An arginine on a short helix stood out in this site, met by aspartates and tyrosines from an antibody Fv. It belonged to the target, a peptidase S24/S26A/S26B/S26C domain-containing protein from Methyloversatilis.

Target sequence: MAAANITSTTSRTPTPALFEHFSDRATQITGRMPDGSMSPKIEEGDLLQIEPCDQIGTGGANYAFEFNGRQYVRSLMLGMGGEVVAYYADPVRGSDTIPASEAHKIQLIGRVVGVLQYRSVI

Starting Fv: VH: QVQLVQSGAEVKKPGASVKVSCKASGYTFEYAAINWVRQAPGQGLEWMGWIDIYQGRTNYAQKVQGRVTMTADTSTSTAYMDLRSLRSDDTAVYYCARYENNFGQIATDVWGQGTTVTVSS VL: DIVMTQTPLSLSVTPGQPASISCKSSQSLLDSDGNTYLYWYLQKPGQPPQLLIYKVSNRFSGVPDRFSGSGSGTDFTLKISRVEAEDVGIYYCMQNLPSPATFGQGTKVEIK

Backbone model:
């Protein structure tokens, strides 16, 4: 699958010192799920582990990105004609299609590689 | 032009099955889910379920769970709704529909022309 | 399931006069993505439903500006500023925030 020419304009600092030894991999970005668009797979407020990337891969992975000044987390598919389809976790909400002529406006932050949820202990 | 074209009207007896087709054109078929909605004579609209063609998932309304199967054939860009064990209260116009947006700016909402299914003894 | 309740269920309107239809949902349709997943459809006699208003207040392409939508949370309104003969039909509100998508009961609009 061909990659779009998408670059990230936002970068998150590495996780706080308590999490620095979680991975031997390159620096990961942490952030919080901004909304319910990936519910129930990812709930609003979930802590995300994001591996920076500049290309949309195959397989419908979840990506953090910025589009028209707003940050999103969606499953992304790069179409053969260069369009990008952003999916909700629940298909009843439909999908968003960005035409190939506007795909350059997508600023890819990274691929979501982990979701951390805490459980209340009180 | 995005279009959904459905198969023709059906007359069935109670206990039979019906399979309604919905042929898509004007977009990449597997990228959007197909919703099925029905409308009994003189009644409102009732959602029956969706098929997520790309990921191969389905979700059915509780009222028809166990009697309905939704499938798709990507080689012909056609979705199908198979409703079994028909009852007289399944008499309705059956619609397929899809929804597409661009982050809240533009919506594409396309419905098939409808397929009348009449269940009578 | 989210219950959508429309009022009135029937309207008889003198041509050229305004009409207003209310839709109330059993829970908020506002998602934290900033969108409110409330839609208005018109079903003209013998036709499939057609989209009028998406996400509360946005007119779909080709819809005349006499149609407007408003509301937030659980309370929504469709207004027709001057009803015309071609506006006859049944109006539905719909939500698609979660499965299952649900519709109001419909409001039949007639010309008297």
């Amino acid at each position: 699958m061909a990659a779009a020419n998408i670059t990230s304009t936002t970068s998150r600092t590495p996780t706080p010192a308590l999490f620095e030894h979680f991975s031997d991999r390159a620096t990961q970005i942490t952030g919080r799920m901004p909304d319910g668009s990936m519910s129930p797979k990812i709930e609003e407020g979930d802590l995300l582990q994001i591996e920076p990337c500049d290309q949309i891969g195959t397989g419908g992975a979840n990506y953090a990105f910025e589009f028209n000044g707003r940050q999103y987390v969606r499953s992304l598919m790069l179409g053969m004609g260069g369009e990008v389809v952003a999916y909700y976790a629940d298909p009843v909400r439909g999908s968003d299609t960005i035409p190939a002529s506007e795909a350059h406006k997508i600023q890819l932050i990274g691929r979501v590689v982990g979701v951390l949820q805490y459980r209340s202990v009180i | 032009q995005v279009q959904l074209v459905q198969s023709g009207a059906e007359v069935k007896k109670p206990g039979a099955s019906v399979k309604v087709s919905c042929k898509a054109s004007g977009y990449t078929f597997e990228y959007a889910a197909i919703n099925w909605v029905r409308q009994a004579p003189g009644q409102g609209l009732e959602w029956m379920g969706w098929i997520d063609i790309y990921q191969g998932r389905t979700n059915y309304a509780q009222k028809v769970q166990g009697r309905v199967t939704m499938t798709a054939d990507t080689s012909t860009s056609t979705a199908y709704m198979d409703l079994r064990s028909l009852r007289s209260d399944d008499t309705a116009v059956y619609y397929c529909a899809r929804y597409e947006n661009n982050f809240g700016q533009i919506a594409t909402d396309v419905w098939g022309q409808g397929t009348t299914v009449t269940v009578s003894s | 399931d989210i219950v959508m309740t429309q009022t009135p269920l029937s309207l008889s309107v003198t041509p050229g006069q305004p009409a207003s239809i209310s839709c109330k949902s059993s829970q908020s349709l506002l998602d934290s993505d900033g969108n409110t997943y409330l839609y208005w459809y018109l079903q003209k006699p013998g036709q499939p439903p057609q989209l009028l208003i998406y996400k509360v207040s946005n007119r779909f392409s080709g819809v005349p500006d006499r149609f407007s939508g408003s509301g937030s949370g659980t309370d929504f309104t469709l207004k027709i500023s001057r009803v015309e003969a071609e506006d006859v039909g049944i109006y539905y509100c719909m939500q698609n925030l979660p499965s299952p998508a649900t519709f109001g009961q419909g409001t039949k609009v007639e010309i008297k």

All structures and binding effects were computed rather than measured. Antibody residues are marked HC (heavy chain) or LC (light chain) and numbered sequentially along each chain; unmarked residues, such as that arginine, R93, are the target's.

The first mutant combined HC F103D, LC D33N and LC P98A. HC F103 had nestled among F65, F67, Y72 and I98, LC D33 had paired with R93, and LC P98 had grazed D90 and V92. These mutations yielded a far looser predicted binder than the start. No reliable pose emerged; a carboxylate probably suited the hydrophobic pocket poorly, and asparagine could not keep the salt bridge.

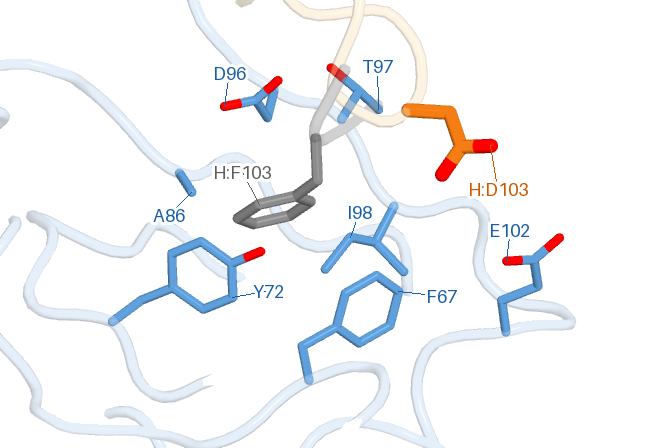
HC F103D on the earlier pose, with the old side chain gray, the new one orange, and target residues including F67, Y72 and I98 blue. Each close-up shows one of several predicted models, with close polar atoms joined by dashes; the text goes by what most predictions agree on, which may be fewer bonds.

HC Y54F and HC F103K changed a tyrosine resting on M77 and the same pocket phenylalanine. So altered, the Fv was predicted to bind less readily than the start. The pose shifted: HC F54 spread over a patch including G60, M77 and Y87, while HC K103 found no lasting partner, suggesting that the pocket disfavored charge.

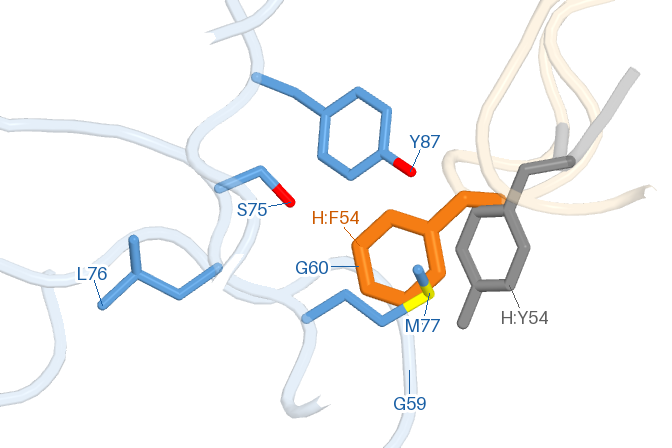
HC Y54F beside G60, S75, M77 and Y87.

HC A33F and HC W50Y replaced an alanine just reaching P91 and a tryptophan covering P91 and V92. With this pair, predicted binding suffered greatly. The complex could not be placed reliably, perhaps because redistributing aromatic bulk spoiled the fit around the helix.

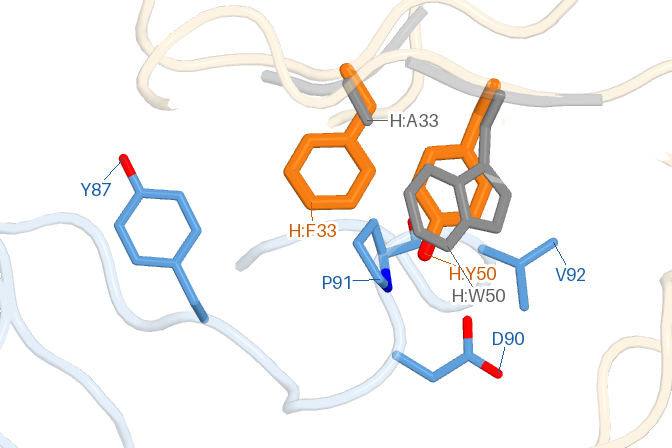
HC W50Y and HC A33F on the earlier pose, near P91 and V92.

HC T28H, HC A33H and HC Y54S altered, respectively, a residue without steady contact, the alanine near P91 and the tyrosine on M77. This mutant was expected to bind far less strongly than the start. Its pose was uncertain; crowding at P91 or lost packing on M77 could have contributed.

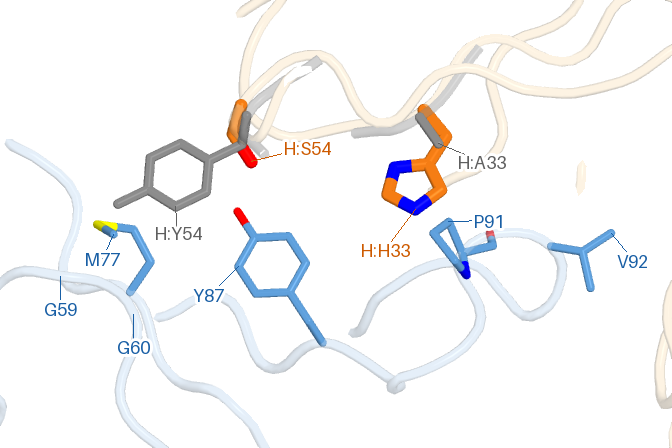
HC Y54S and HC A33H on the earlier pose, near M77, Y87 and P91.

HC Y54R, HC Y99I and HC F103L removed rings from M77, R93 and the hydrophobic pocket. The prediction was that, if tested, the mutant would come out far behind the start. No dependable structure resulted. Leucine may have filled the pocket less well, but three rings had gone at once.

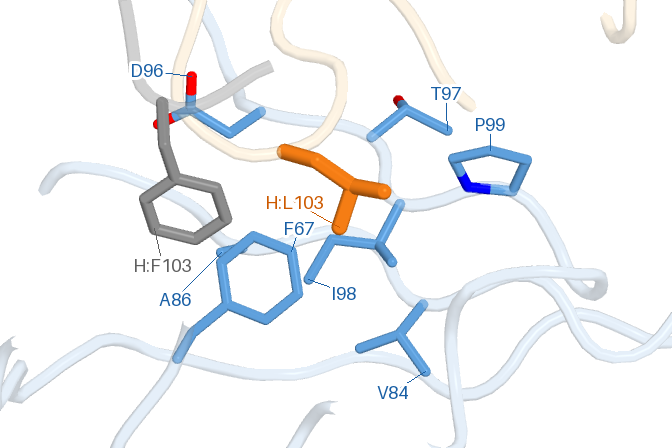
HC F103L on the earlier pose, near F67, D96 and I98.

HC N101L and LC S32E changed an asparagine whose backbone paired with S95 and T97, and a serine that touched D35 and hydrogen-bonded to G36 and E44. On evaluation, modelled binding was far weaker than the start's. The geometry was unresolved, though glutamate would plausibly be repelled by D35 and E44.

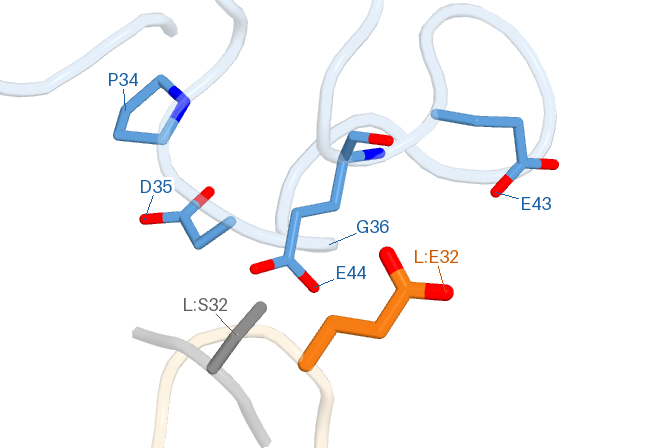
LC S32E on the earlier pose, near D35, G36 and E44.

HC R57D and HC N101G replaced an arginine that touched P91 and bonded to the A89 backbone, and that same asparagine. Together they yielded a tighter predicted binder, and both were carried forward. HC D57 made no steady contact, while HC G101 kept both backbone bonds, which needed no side chain. HC W50 gained a hydrogen bond to D90, and LC D33 lost its salt bridge. Small adjustments across the interface may have helped, but neither mutation could be credited alone.

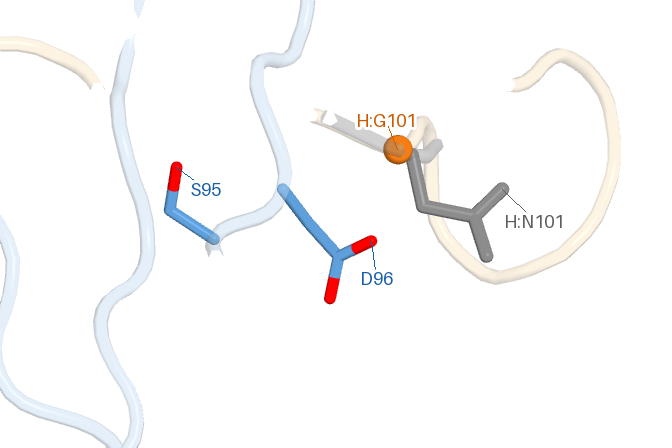
HC N101G beside S95 and D96.

LC S32K and LC D33F changed neighbors lying against D35, the first bonded to E44 and the second, through its backbone, to R70. The resulting Fv was predicted to bind far less readily than the best design so far. No trustworthy pose was found. Lysine offered a complementary charge, so bulk in this close-fitting loop was a possible cause.

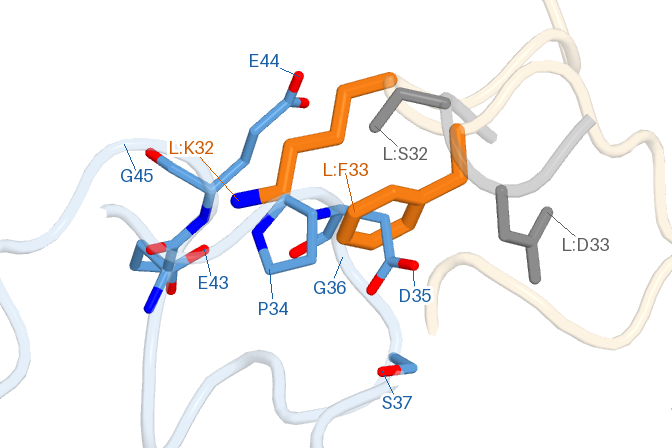
LC D33F and LC S32K on the earlier pose, near D35, G36 and E44.

HC Y99R, LC G34D and LC S99G replaced a tyrosine skimming R93 to S95, a glycine near R70 and a serine bonded to D90. Here computed binding suffered badly. HC R99 lay against G94, LC D34 had no stable contact, and LC G99 retained only the backbone bond to D90. Losing the serine hydroxyl, or putting positive charge near R93, may have been costly.

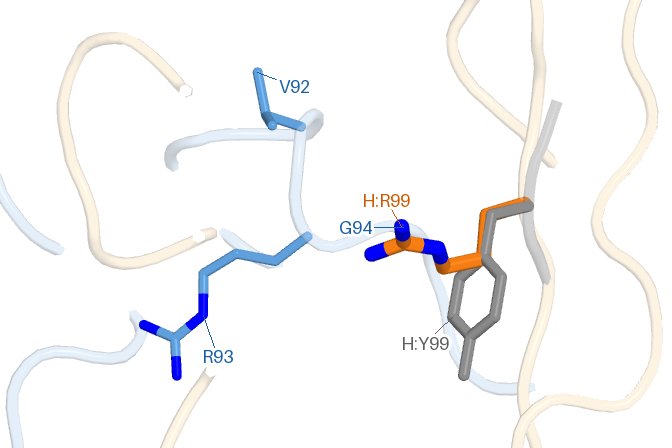
HC Y99R beside V92, R93 and G94.

HC Y31N and LC D31S removed a tyrosine lying across M77, E83 and V85, and an aspartate paired with R93. This mutant was expected to bind much less strongly than the best design so far. Its placement was unreliable, but the smaller residues presumably gave up both ring packing and a salt bridge.

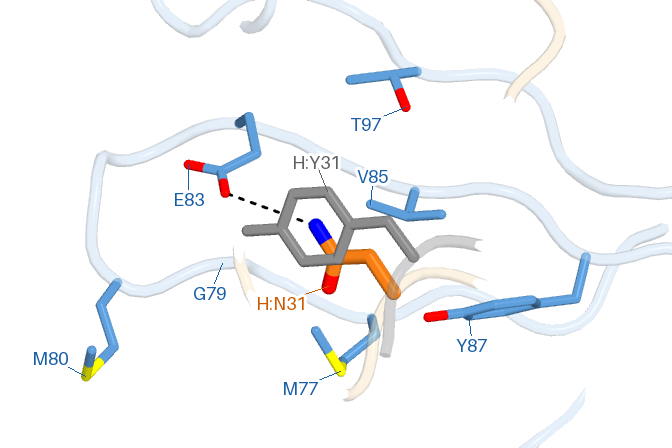
HC Y31N beside M77, E83 and V85.

HC Q105L and LC P98L changed a glutamine with no regular partner and the proline grazing D90 and V92. In a test, the pair would be expected to fall far behind the best design so far. No convincing pose emerged, and the sparse original contacts did not explain the loss.

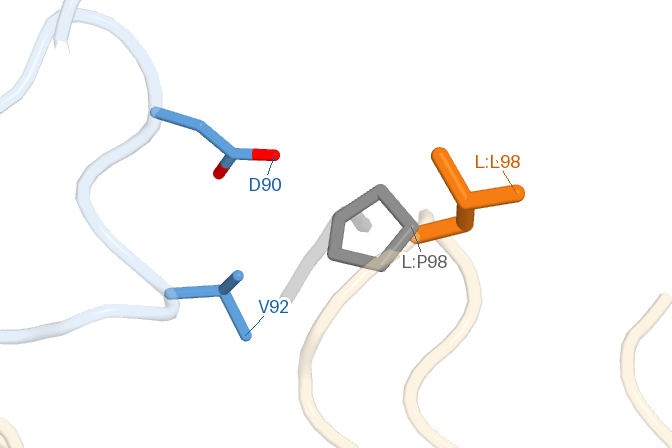
LC P98L on the earlier pose, near D90 and V92.

HC Q55T, HC G101R and LC S32Y replaced a glutamine brushing G60 and S75, the glycine paired with S95 and T97, and the serine bonded to E44. Once evaluated, the mutant showed far weaker predicted binding than the best design so far. In a shifted pose, HC T55 met G60, HC R101 met Y87, P91 and G94, and LC Y32 met G36 and R93. These contacts apparently failed to repay the lost bonds to T97 and E44.

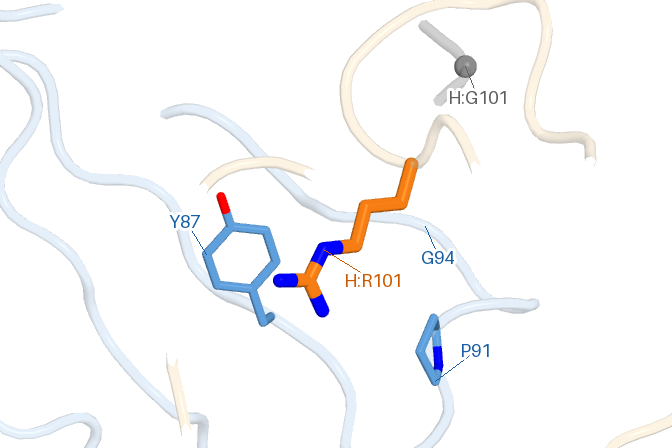
HC G101R near Y87, P91 and G94, with the old binder laid onto the new pose.

HC Y31R, LC D31L and LC Y37Q changed the tyrosine on M77, E83 and V85, along with an aspartate and a tyrosine holding R93. They yielded a much looser predicted binder. The pose was indeterminate; dismantling the contacts around R93 probably outweighed any attraction between the new arginine and E83.

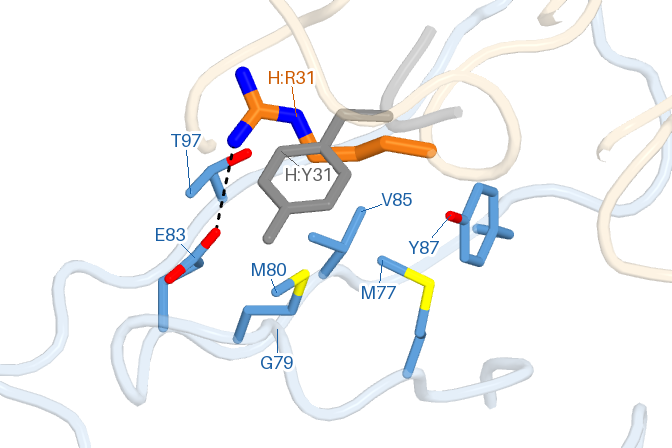
HC Y31R beside M77, E83 and V85.

HC Y31I and LC S32K again replaced the tyrosine on M77 and the serine bonded to E44. Thus modified, the Fv was expected to bind far less readily. Without a credible structure, a lost ring and an oversized lysine both remained possible explanations.

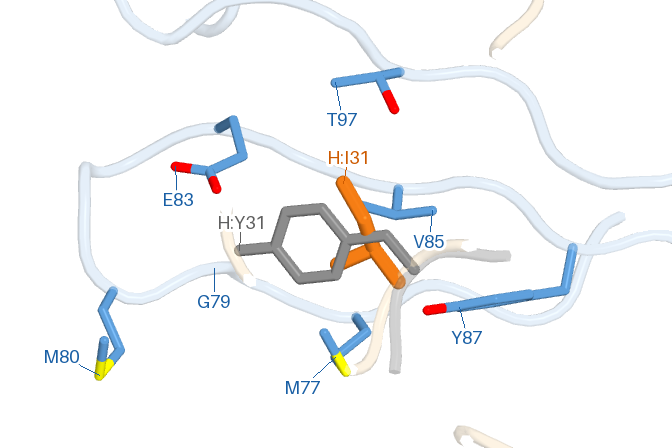
HC Y31I beside M77, E83 and V85.

HC A32Y, HC G101N and LC P98K changed an alanine scarcely reaching S95, the glycine paired with S95 and T97, and the proline near D90 and V92. With these mutations, predicted binding improved, and all were carried forward. HC Y32 packed against V85 and hydrogen-bonded to T97, the restored HC N101 kept the S95 backbone bond, and LC K98 remained peripheral. HC Y31 left V85 for G79 and the M80 backbone. The added ring seemed the likeliest contributor, although no mutant isolated it.

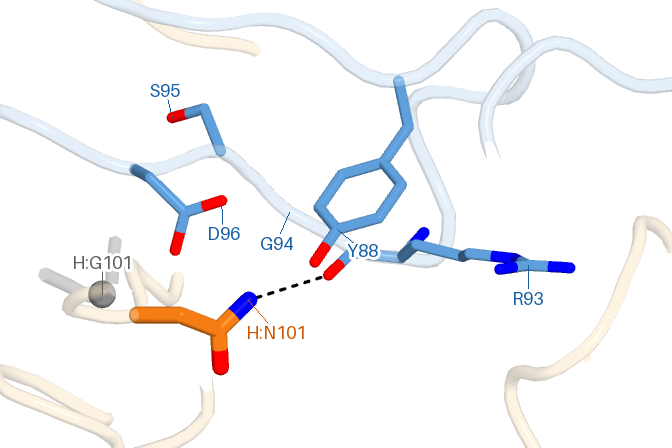
HC G101N beside G94, S95 and D96.

HC Y99M, HC E100T and LC D33Q replaced the tyrosine skimming R93, a glutamate bonded to T97, and an aspartate once more paired with R93. This mutant was predicted to bind far less strongly than the best design so far. Its pose was doubtful; threonine may have fallen short of T97, and glutamine lacked the charge for a salt bridge.

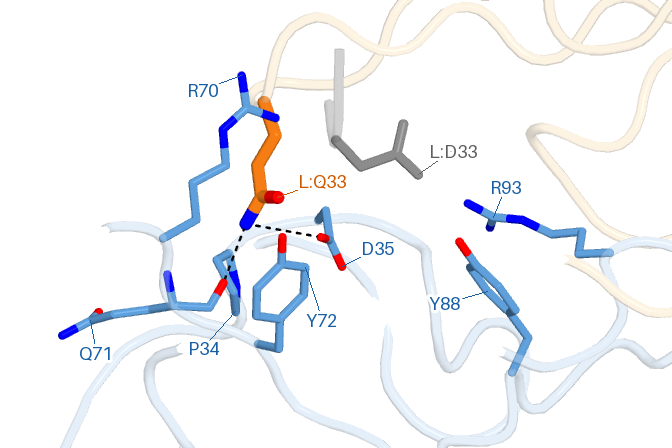
LC D33Q beside D35, R70 and R93.

HC Y31F, HC G104E and LC D33P changed the tyrosine bonded to M80, a glycine close to D96, and the aspartate engaging R70 and R93. If tested, the mutant would be expected to trail the best design so far by a wide margin. No secure pose resulted. A missing hydroxyl, repulsion from D96 or a loop constrained by proline could each have contributed.

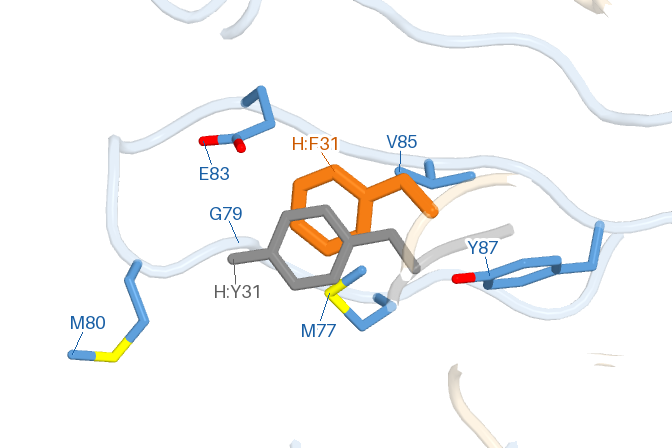
HC Y31F on the earlier pose, near M77, M80 and E83.

The best design overall carried HC A32Y, HC R57D and LC P98K. Its interface was confidently modelled, and its predicted binding was far better than the start's.

Final Fv: VH: QVQLVQSGAEVKKPGASVKVSCKASGYTFEYYAINWVRQAPGQGLEWMGWIDIYQGDTNYAQKVQGRVTMTADTSTSTAYMDLRSLRSDDTAVYYCARYENNFGQIATDVWGQGTTVTVSS VL: DIVMTQTPLSLSVTPGQPASISCKSSQSLLDSDGNTYLYWYLQKPGQPPQLLIYKVSNRFSGVPDRFSGSGSGTDFTLKISRVEAEDVGIYYCMQNLKSPATFGQGTKVEIK

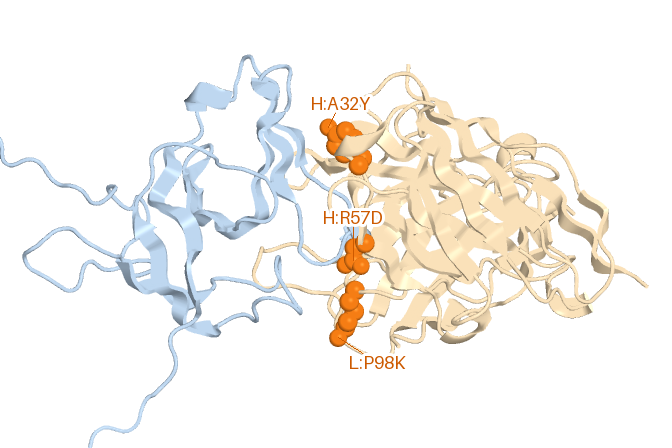
The final complex, with the target pale blue, the binder pale orange and side chains differing from the start as orange spheres.

The predictions favored an aromatic heavy-chain surface: HC F103 in the pocket of F65, F67, Y72 and I98, HC W50 over P91 and V92, and HC Y31, HC Y32 and HC Y54 across M77, V85 and Y87. HC E100 supplied hydrogen bonds to T97, while either glycine or asparagine served for backbone pairing at HC 101. On the light chain they favored LC D31, LC D33 and LC Y37 around R93, with small hydroxyl side chains at LC S32 and LC S99 for E44 and D90. Because mutations came in groups, these preferences remained inferences, but they argued against charging the pocket, enlarging HC A33 or LC S32, and stripping R93 of its partners.